# Nanobody substitutions against V-type ATP synthase subunit F

The target is V-type ATP synthase subunit F from Candidatus Desantisbacteria.

Target sequence: MNKVAVIGVESSVLVFKFLNVDVFPVKDARGCVEVLRKIIGKYSIIFIDELFIDEASSLISESDRDIAMTIIPLPLQGRSSGNAVKRIKDFIRKAMGISVS

Starting nanobody, numbered sequentially: EVQLVESGGGLVQPGGSLRLSCTASGMPIFIIRMGWYRQAPGNQRELAATINRRGSTNYADSVKGRFTISRDKNTVYLQMNSLKPEDTAVYYCHLKAFGRSYRLGDYWGQGTQVTVSS

Modelled complex:
Amino acid sequence: MNKVAVIGVESSVLVFKFLNVDVFPVKDARGCVEVLRKIIGKYSIIFIDELFIDEASSLISESDRDIAMTIIPLPLQGRSSGNAVKRIKDFIRKAMGISVS
Amino acid sequence: EVQLVESGGGLVQPGGSLRLSCTASGMPIFIIRMGWYRQAPGNQRELAATINRRGSTNYADSVKGRFTISRDKNTVYLQMNSLKPEDTAVYYCHLKAFGRSYRLGDYWGQGTQVTVSS
């Protein structure tokens, strides 16, 4: 079963609860890394707010094991939630083809 | 596939300046960090300078105040001033990025020779 998660600042990620994804609101980059450490390997796709990706990159590199998992940085700040929703739907469609492999 | 093209190396006298440039092509999806590493003969490759997406820079102590890293989209620059013989090395462009497969990877240029001799 393909599971999808989104990690980001609460105000930016609550709209994604209307999609079939697990939402992980965090306050800062440290919170993002802590959540990622707990959920890495449990999801087929993890979307991470671009705001936190620099700090998360070491953990992402360390978890490069032979598991089918895709981590996708997204610009979750300040834009129309409709555009962000469309982009996540498009990424899930593409990544589901990739995650099977 | 991500490709890095370096330019700007060469021979210069002590106290001189060189400007290295490196352009990433091959459609990286998301660049986290760009930088320059260097390797003198007989030594391990070492960090010279990095710049992240927010413009935050990091320098080796041996080059602070003399080298300045900057970026413009997919191109990273290293301005090298007050060059010393100990700066002689092959300089490698480095990119940490998500590529087309959504995997975080490290990408390296072929290297450009910088020689500082009197």

All structures and binding outcomes here are computed predictions, and none has been tested experimentally.

## T57I

Binder T57, in CDR2, has no lasting contact with the target. With isoleucine there, predicted affinity holds steady. The new side chain makes no contact either, so the parent sequence (the best design so far) is still the starting one.

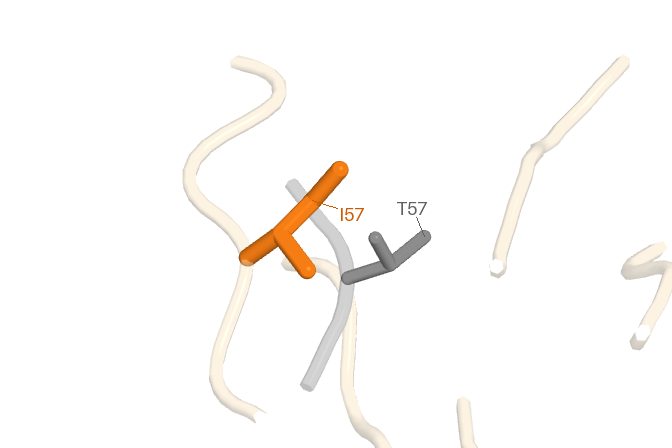
T57I with the old side chain in gray and the new in orange; target residues, blue in close-ups, are too distant to appear. Dashes in these pictures mark polar contacts in a single prediction; the text follows the consensus of the predictions, so the two can differ.

## N52T, F98N and L104W

In the binder, CDR2 residue N52 rests against target D54. In CDR3, F98 touches target I53, I60 and P73, and L104 touches target S57 and I60. Substituting all three makes predicted affinity fall, and no reliable binding pose emerges. Losing a hydrophobic ring and crowding a helix with tryptophan could both contribute, but their effects cannot be separated. The parent sequence stays.

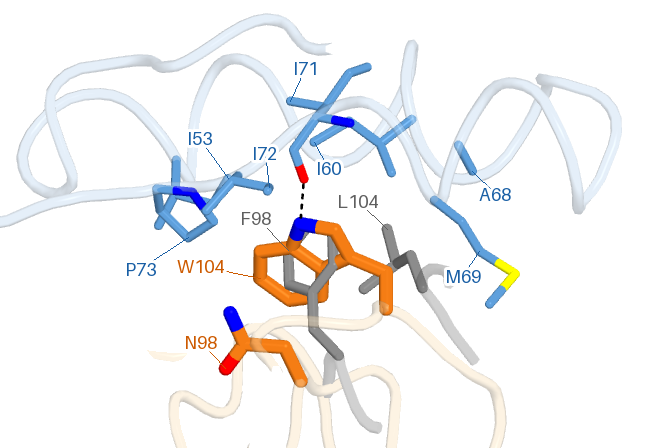
L104W and F98N near target I53, I60, I71 and P73.

## G105Y

Binder G105, in CDR3, does not engage the target. Predicted affinity is essentially unchanged with tyrosine. The added ring finds no partner on the target and is not kept.

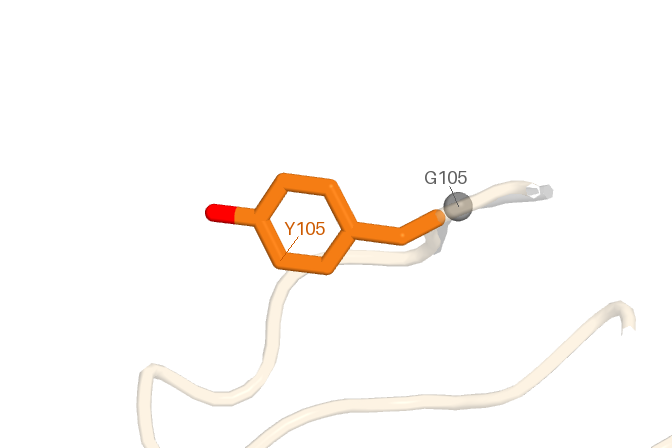
G105Y, with no target residue close enough to draw.

## I32V, T57I and Y102W

Binder I32 in CDR1 lies against target D54, T57 makes no contact, and Y102 in CDR3 sits on target strand residues T70 and I72. Predicted affinity rises, and all three substitutions enter the parent sequence.

V32 touches target I53 as well as D54, while I57 remains uninvolved. W102 covers target I72, P73 and F91, and binder R33 gains a salt bridge to target D54 and a hydrogen bond to target S57. The broader indole plausibly suits the hydrophobic patch, and the smaller valine may let CDR1 settle against the helix. T57I was neutral alone, but no single substitution can be credited.

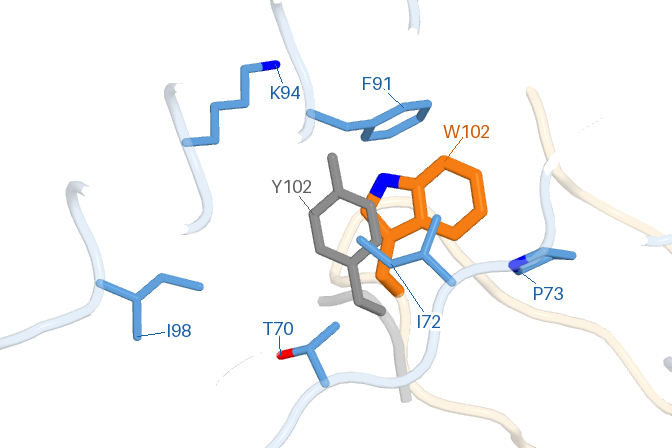
Y102W among target T70, I72, P73 and F91.

## I29A

Binder I29 is a CDR1 residue without a stable target contact. Trimming it to alanine raises predicted affinity, and the substitution is carried forward. A29 makes no contact either, so the contacts do not explain the gain.

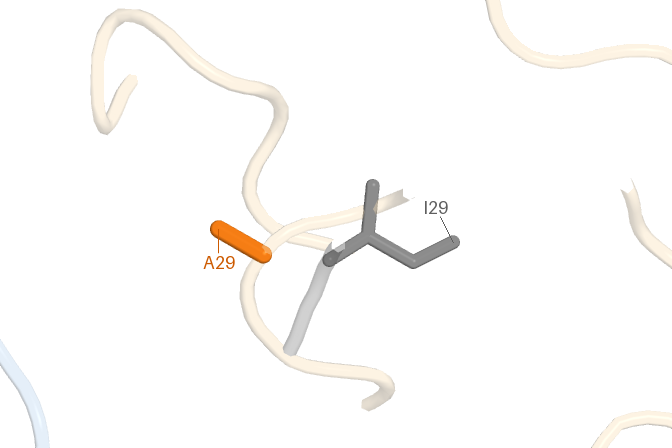
I29A, with no target residue within drawing range.

## F98H

In the current parent sequence, F98 lies on target I53 and P73. Predicted affinity falls sharply with histidine, and the design has no dependable pose. Histidine is aromatic but smaller and more polar, probably a poor match for these nonpolar side chains. F98 stays.

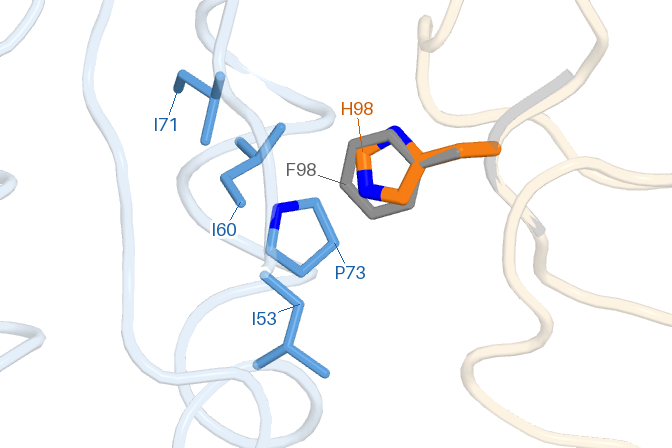
F98H overlaid on the parent's pose, with target I53, I60, I71 and P73.

## F98K

This design puts lysine in place of the binder ring that touches target I53 and P73. The result is a large fall in predicted affinity, with no convincing complex. Burying a charge on this hydrophobic surface is likely to be costly, and the parent sequence keeps phenylalanine.

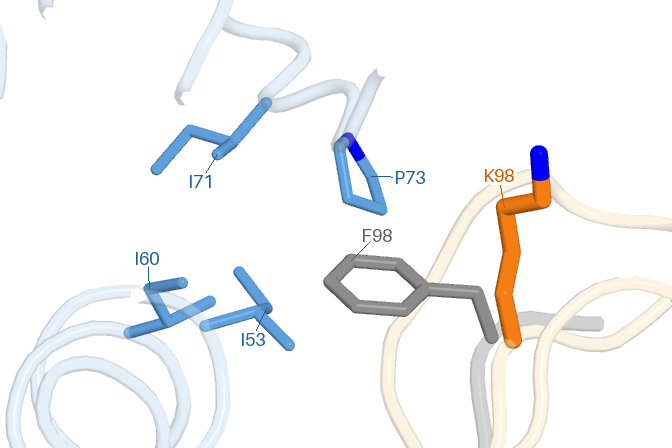
F98K placed on the parent's pose beside target I53, I60, I71 and P73.

## F98L

Leucine now replaces binder F98 at its site on target I53 and P73. Predicted affinity falls, though less than with histidine or lysine. L98 holds target P73 but loses I53. Binder L104 gains a backbone hydrogen bond to target D64, while binder R33 loses its bond to target S57. The site seems to need phenylalanine's reach as well as its hydrophobicity, and leucine is not adopted.

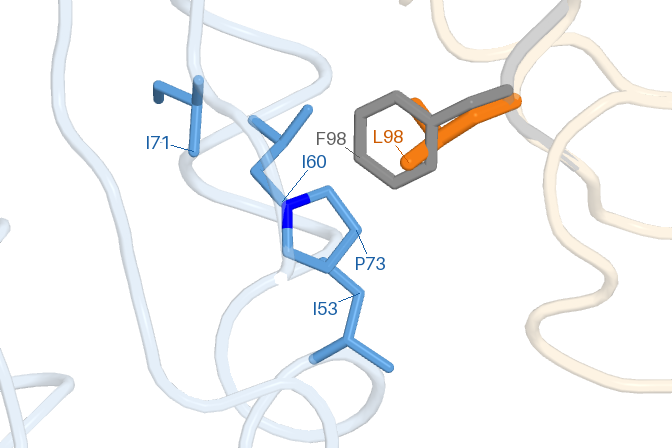
F98L facing target I53, I60, I71 and P73.

## R53S

Binder R53 in CDR2 formed a salt bridge with target E50 in the starting design, but now only grazes it. With serine, predicted affinity rises, and R53S joins the parent sequence.

S53 brushes target E50 and I53. The hydrogen bond from binder R33 to target S57 disappears, as does the salt bridge from binder R103 to target D64. These contacts do not account for the gain, although a long, flexible arginine may offer little once unpaired.

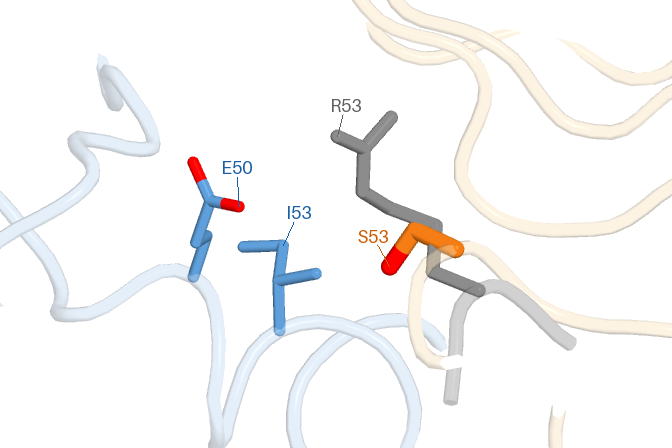
R53S next to target E50 and I53.

## K96L

Binder K96 in CDR3, initially hydrogen-bonded to target S61, now sits in light contact with target S57 and S61. Leucine leaves predicted affinity about level. L96 just reaches target S57, suggesting that neither side chain contributes much here. The parent sequence is unchanged.

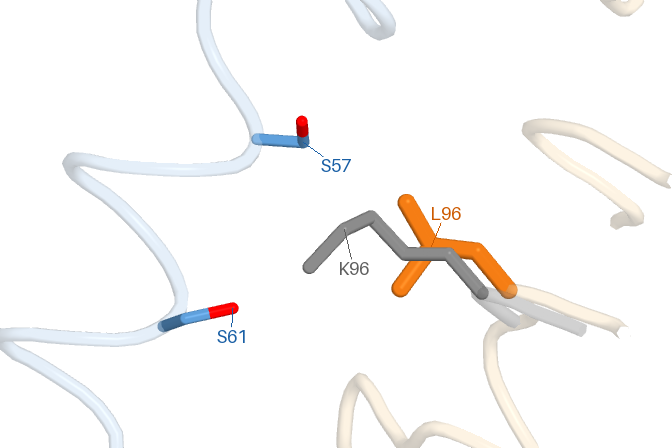
K96L beside target S57 and S61.

## N58S

Binder N58 in CDR2 has no persistent target contact. Predicted affinity shows no real change with serine, which also stays clear of the target. The substitution is not kept.

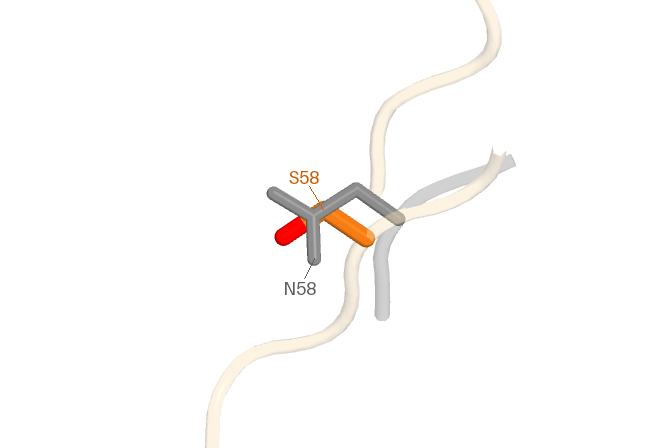
N58S, with no target residue near enough to show.

## K96L and G99N

Both positions are in the binder's CDR3, where K96 skims target S57 and S61 and G99 makes no steady contact. For the pair, predicted affinity rises, and both are carried forward.

L96 only brushes target S57 and N99 has no partner, but binder F98 regains its contact with target I60. Since K96L alone was neutral on the same parent sequence, the gain appears to need G99N, alone or in combination. Replacing a flexible glycine may steady the loop around F98.

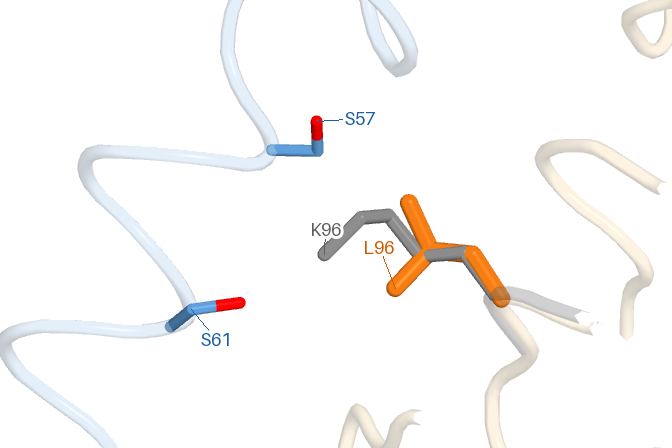
K96L from the paired design, with target S57 and S61.

## V32L

Binder V32 nestles against target helix residues I53 and D54. Lengthening it to leucine makes predicted affinity fall steeply. L32 keeps target I53 but loses D54. The equally large isoleucine was accommodated in the starting design, so shape may matter: valine and isoleucine branch next to the backbone, whereas leucine carries its bulk farther out. V32 remains.

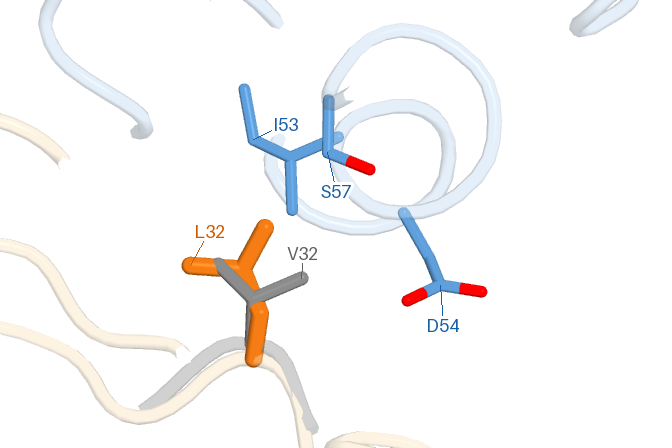
V32L against target I53, D54 and S57.

## V32Y, L96I and L104I

In the binder, V32 contacts target I53 and D54, L96 grazes target S57, and L104 rests on target S57 and I60. Predicted affinity falls a long way, and no pose is modelled with confidence. A bulky tyrosine at position 32 could clash, consistent with V32L, but the two isoleucines may also disturb CDR3. None is retained.

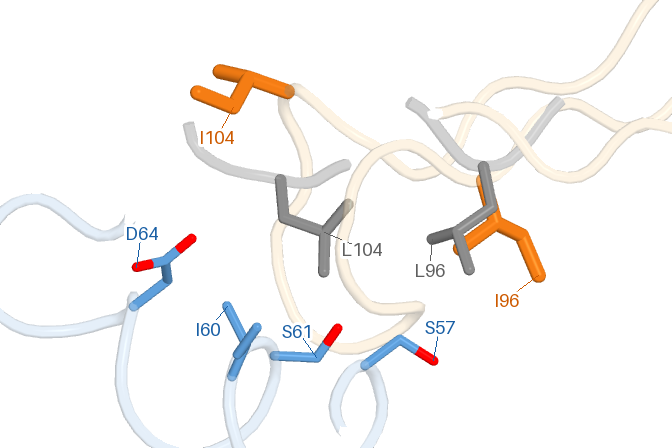
L104I and L96I overlaid on the parent's pose, near target S57, I60, S61 and D64.

## V32M, N52A and L104S

Binder V32 touches target I53 and D54, N52 lies against and hydrogen-bonds to target D54, and L104 covers target S57 and I60. A large fall in predicted affinity follows, again without a credible pose. Methionine may fit poorly, alanine cannot make the side-chain hydrogen bond, and serine gives up hydrophobic surface. Any of these could be responsible, and the parent sequence stands.

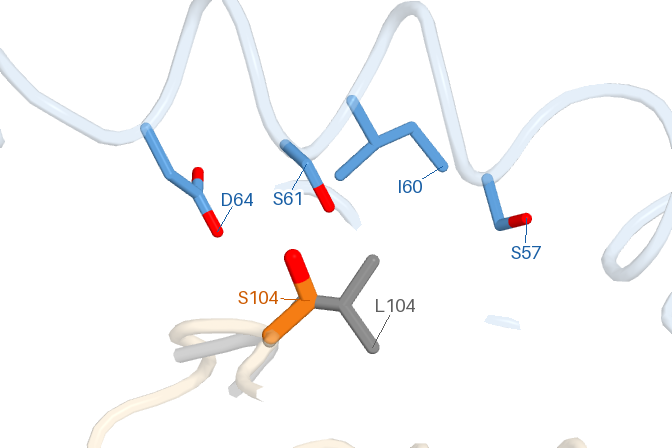
L104S shown on the parent's pose with target S57, I60, S61 and D64.

## W102E

Binder W102 now spans target T70, I72, P73 and F91. Glutamate makes predicted affinity fall. E102 still meets target T70 and I72 but no longer reaches P73 or F91. A smaller, charged side chain probably leaves this hydrophobic patch poorly covered, so tryptophan stays.

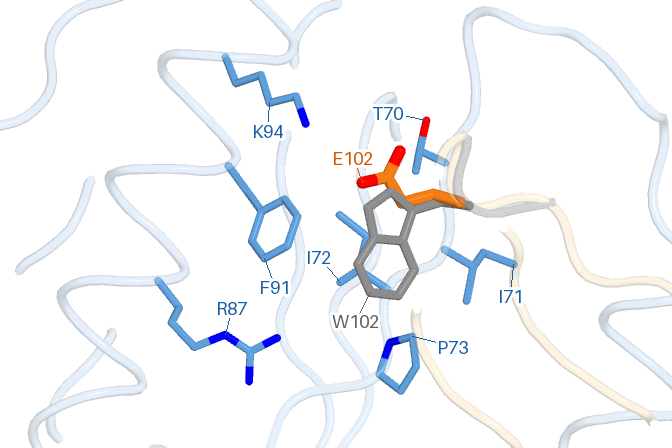
W102E with target T70, I72, P73 and F91 among its neighbors.

## R54V, L96Y and F98L

Binder R54 in CDR2 lies on target L51, hydrogen-bonds to its backbone and forms a salt bridge with target E55. Binder L96 lightly touches target S57, and F98 contacts target I53, I60 and P73. With all three substituted, predicted affinity falls and the design is set aside.

V54 keeps only the nonpolar contact with target L51, Y96 presses on target S57, and L98 retains just target P73. Binder R33 and L104 add packing against target D54 and S61, respectively. F98L was unfavorable alone and probably contributes, so the cost of losing arginine's polar bonds is uncertain.

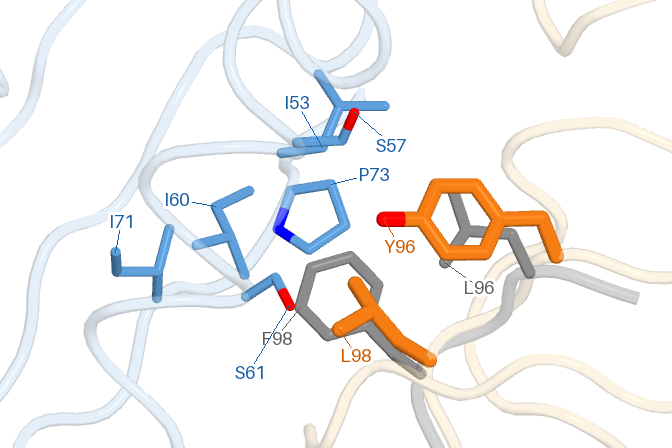
F98L and L96Y alongside target I53, S57, I60, S61 and P73.

## The resulting sequence

The best design carries I29A, I32V, R53S, T57I, K96L, G99N and Y102W. Its predicted affinity is far above that of the starting nanobody, and its interface is modelled with moderate confidence.

Final sequence: EVQLVESGGGLVQPGGSLRLSCTASGMPAFIVRMGWYRQAPGNQRELAATINSRGSINYADSVKGRFTISRDKNTVYLQMNSLKPEDTAVYYCHLLAFNRSWRLGDYWGQGTQVTVSS

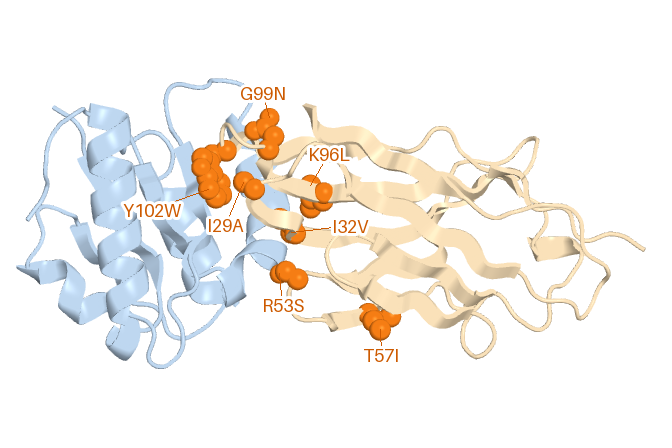
The final complex, with the target in pale blue, the binder in pale orange and substituted side chains as orange spheres.

## What the predictions favor

The predictions favor aromatic side chains on the hydrophobic surface between the target's helices and strand. Binder F98 covers target I53, I60 and P73, and W102 covers target T70, I72, P73 and F91. Binder F30 on target E50, I53 and P73, and L104 on target S57 and I60, complete this packing, although F30 was never varied and L104 never alone. Binder position 32 appears to need a compact, beta-branched residue such as valine against target I53 and D54.

Polar partners meet the target's acidic residues. Binder R33 and N52 engage target D54, and R54 pairs with target E55 and the L51 backbone. Binder R103 bridges to target D64 while contacting target I67 and the M69 backbone. These roles rest mainly on the modelled contacts, as none was tested singly.

The predictions argue against polar, charged or smaller residues at binder position 98, glutamate at 102, and leucine or probably anything bulkier at 32. They favor alanine over isoleucine at 29 and serine over arginine at 53, while the single substitutions at 57, 58, 96 and 105 make little difference.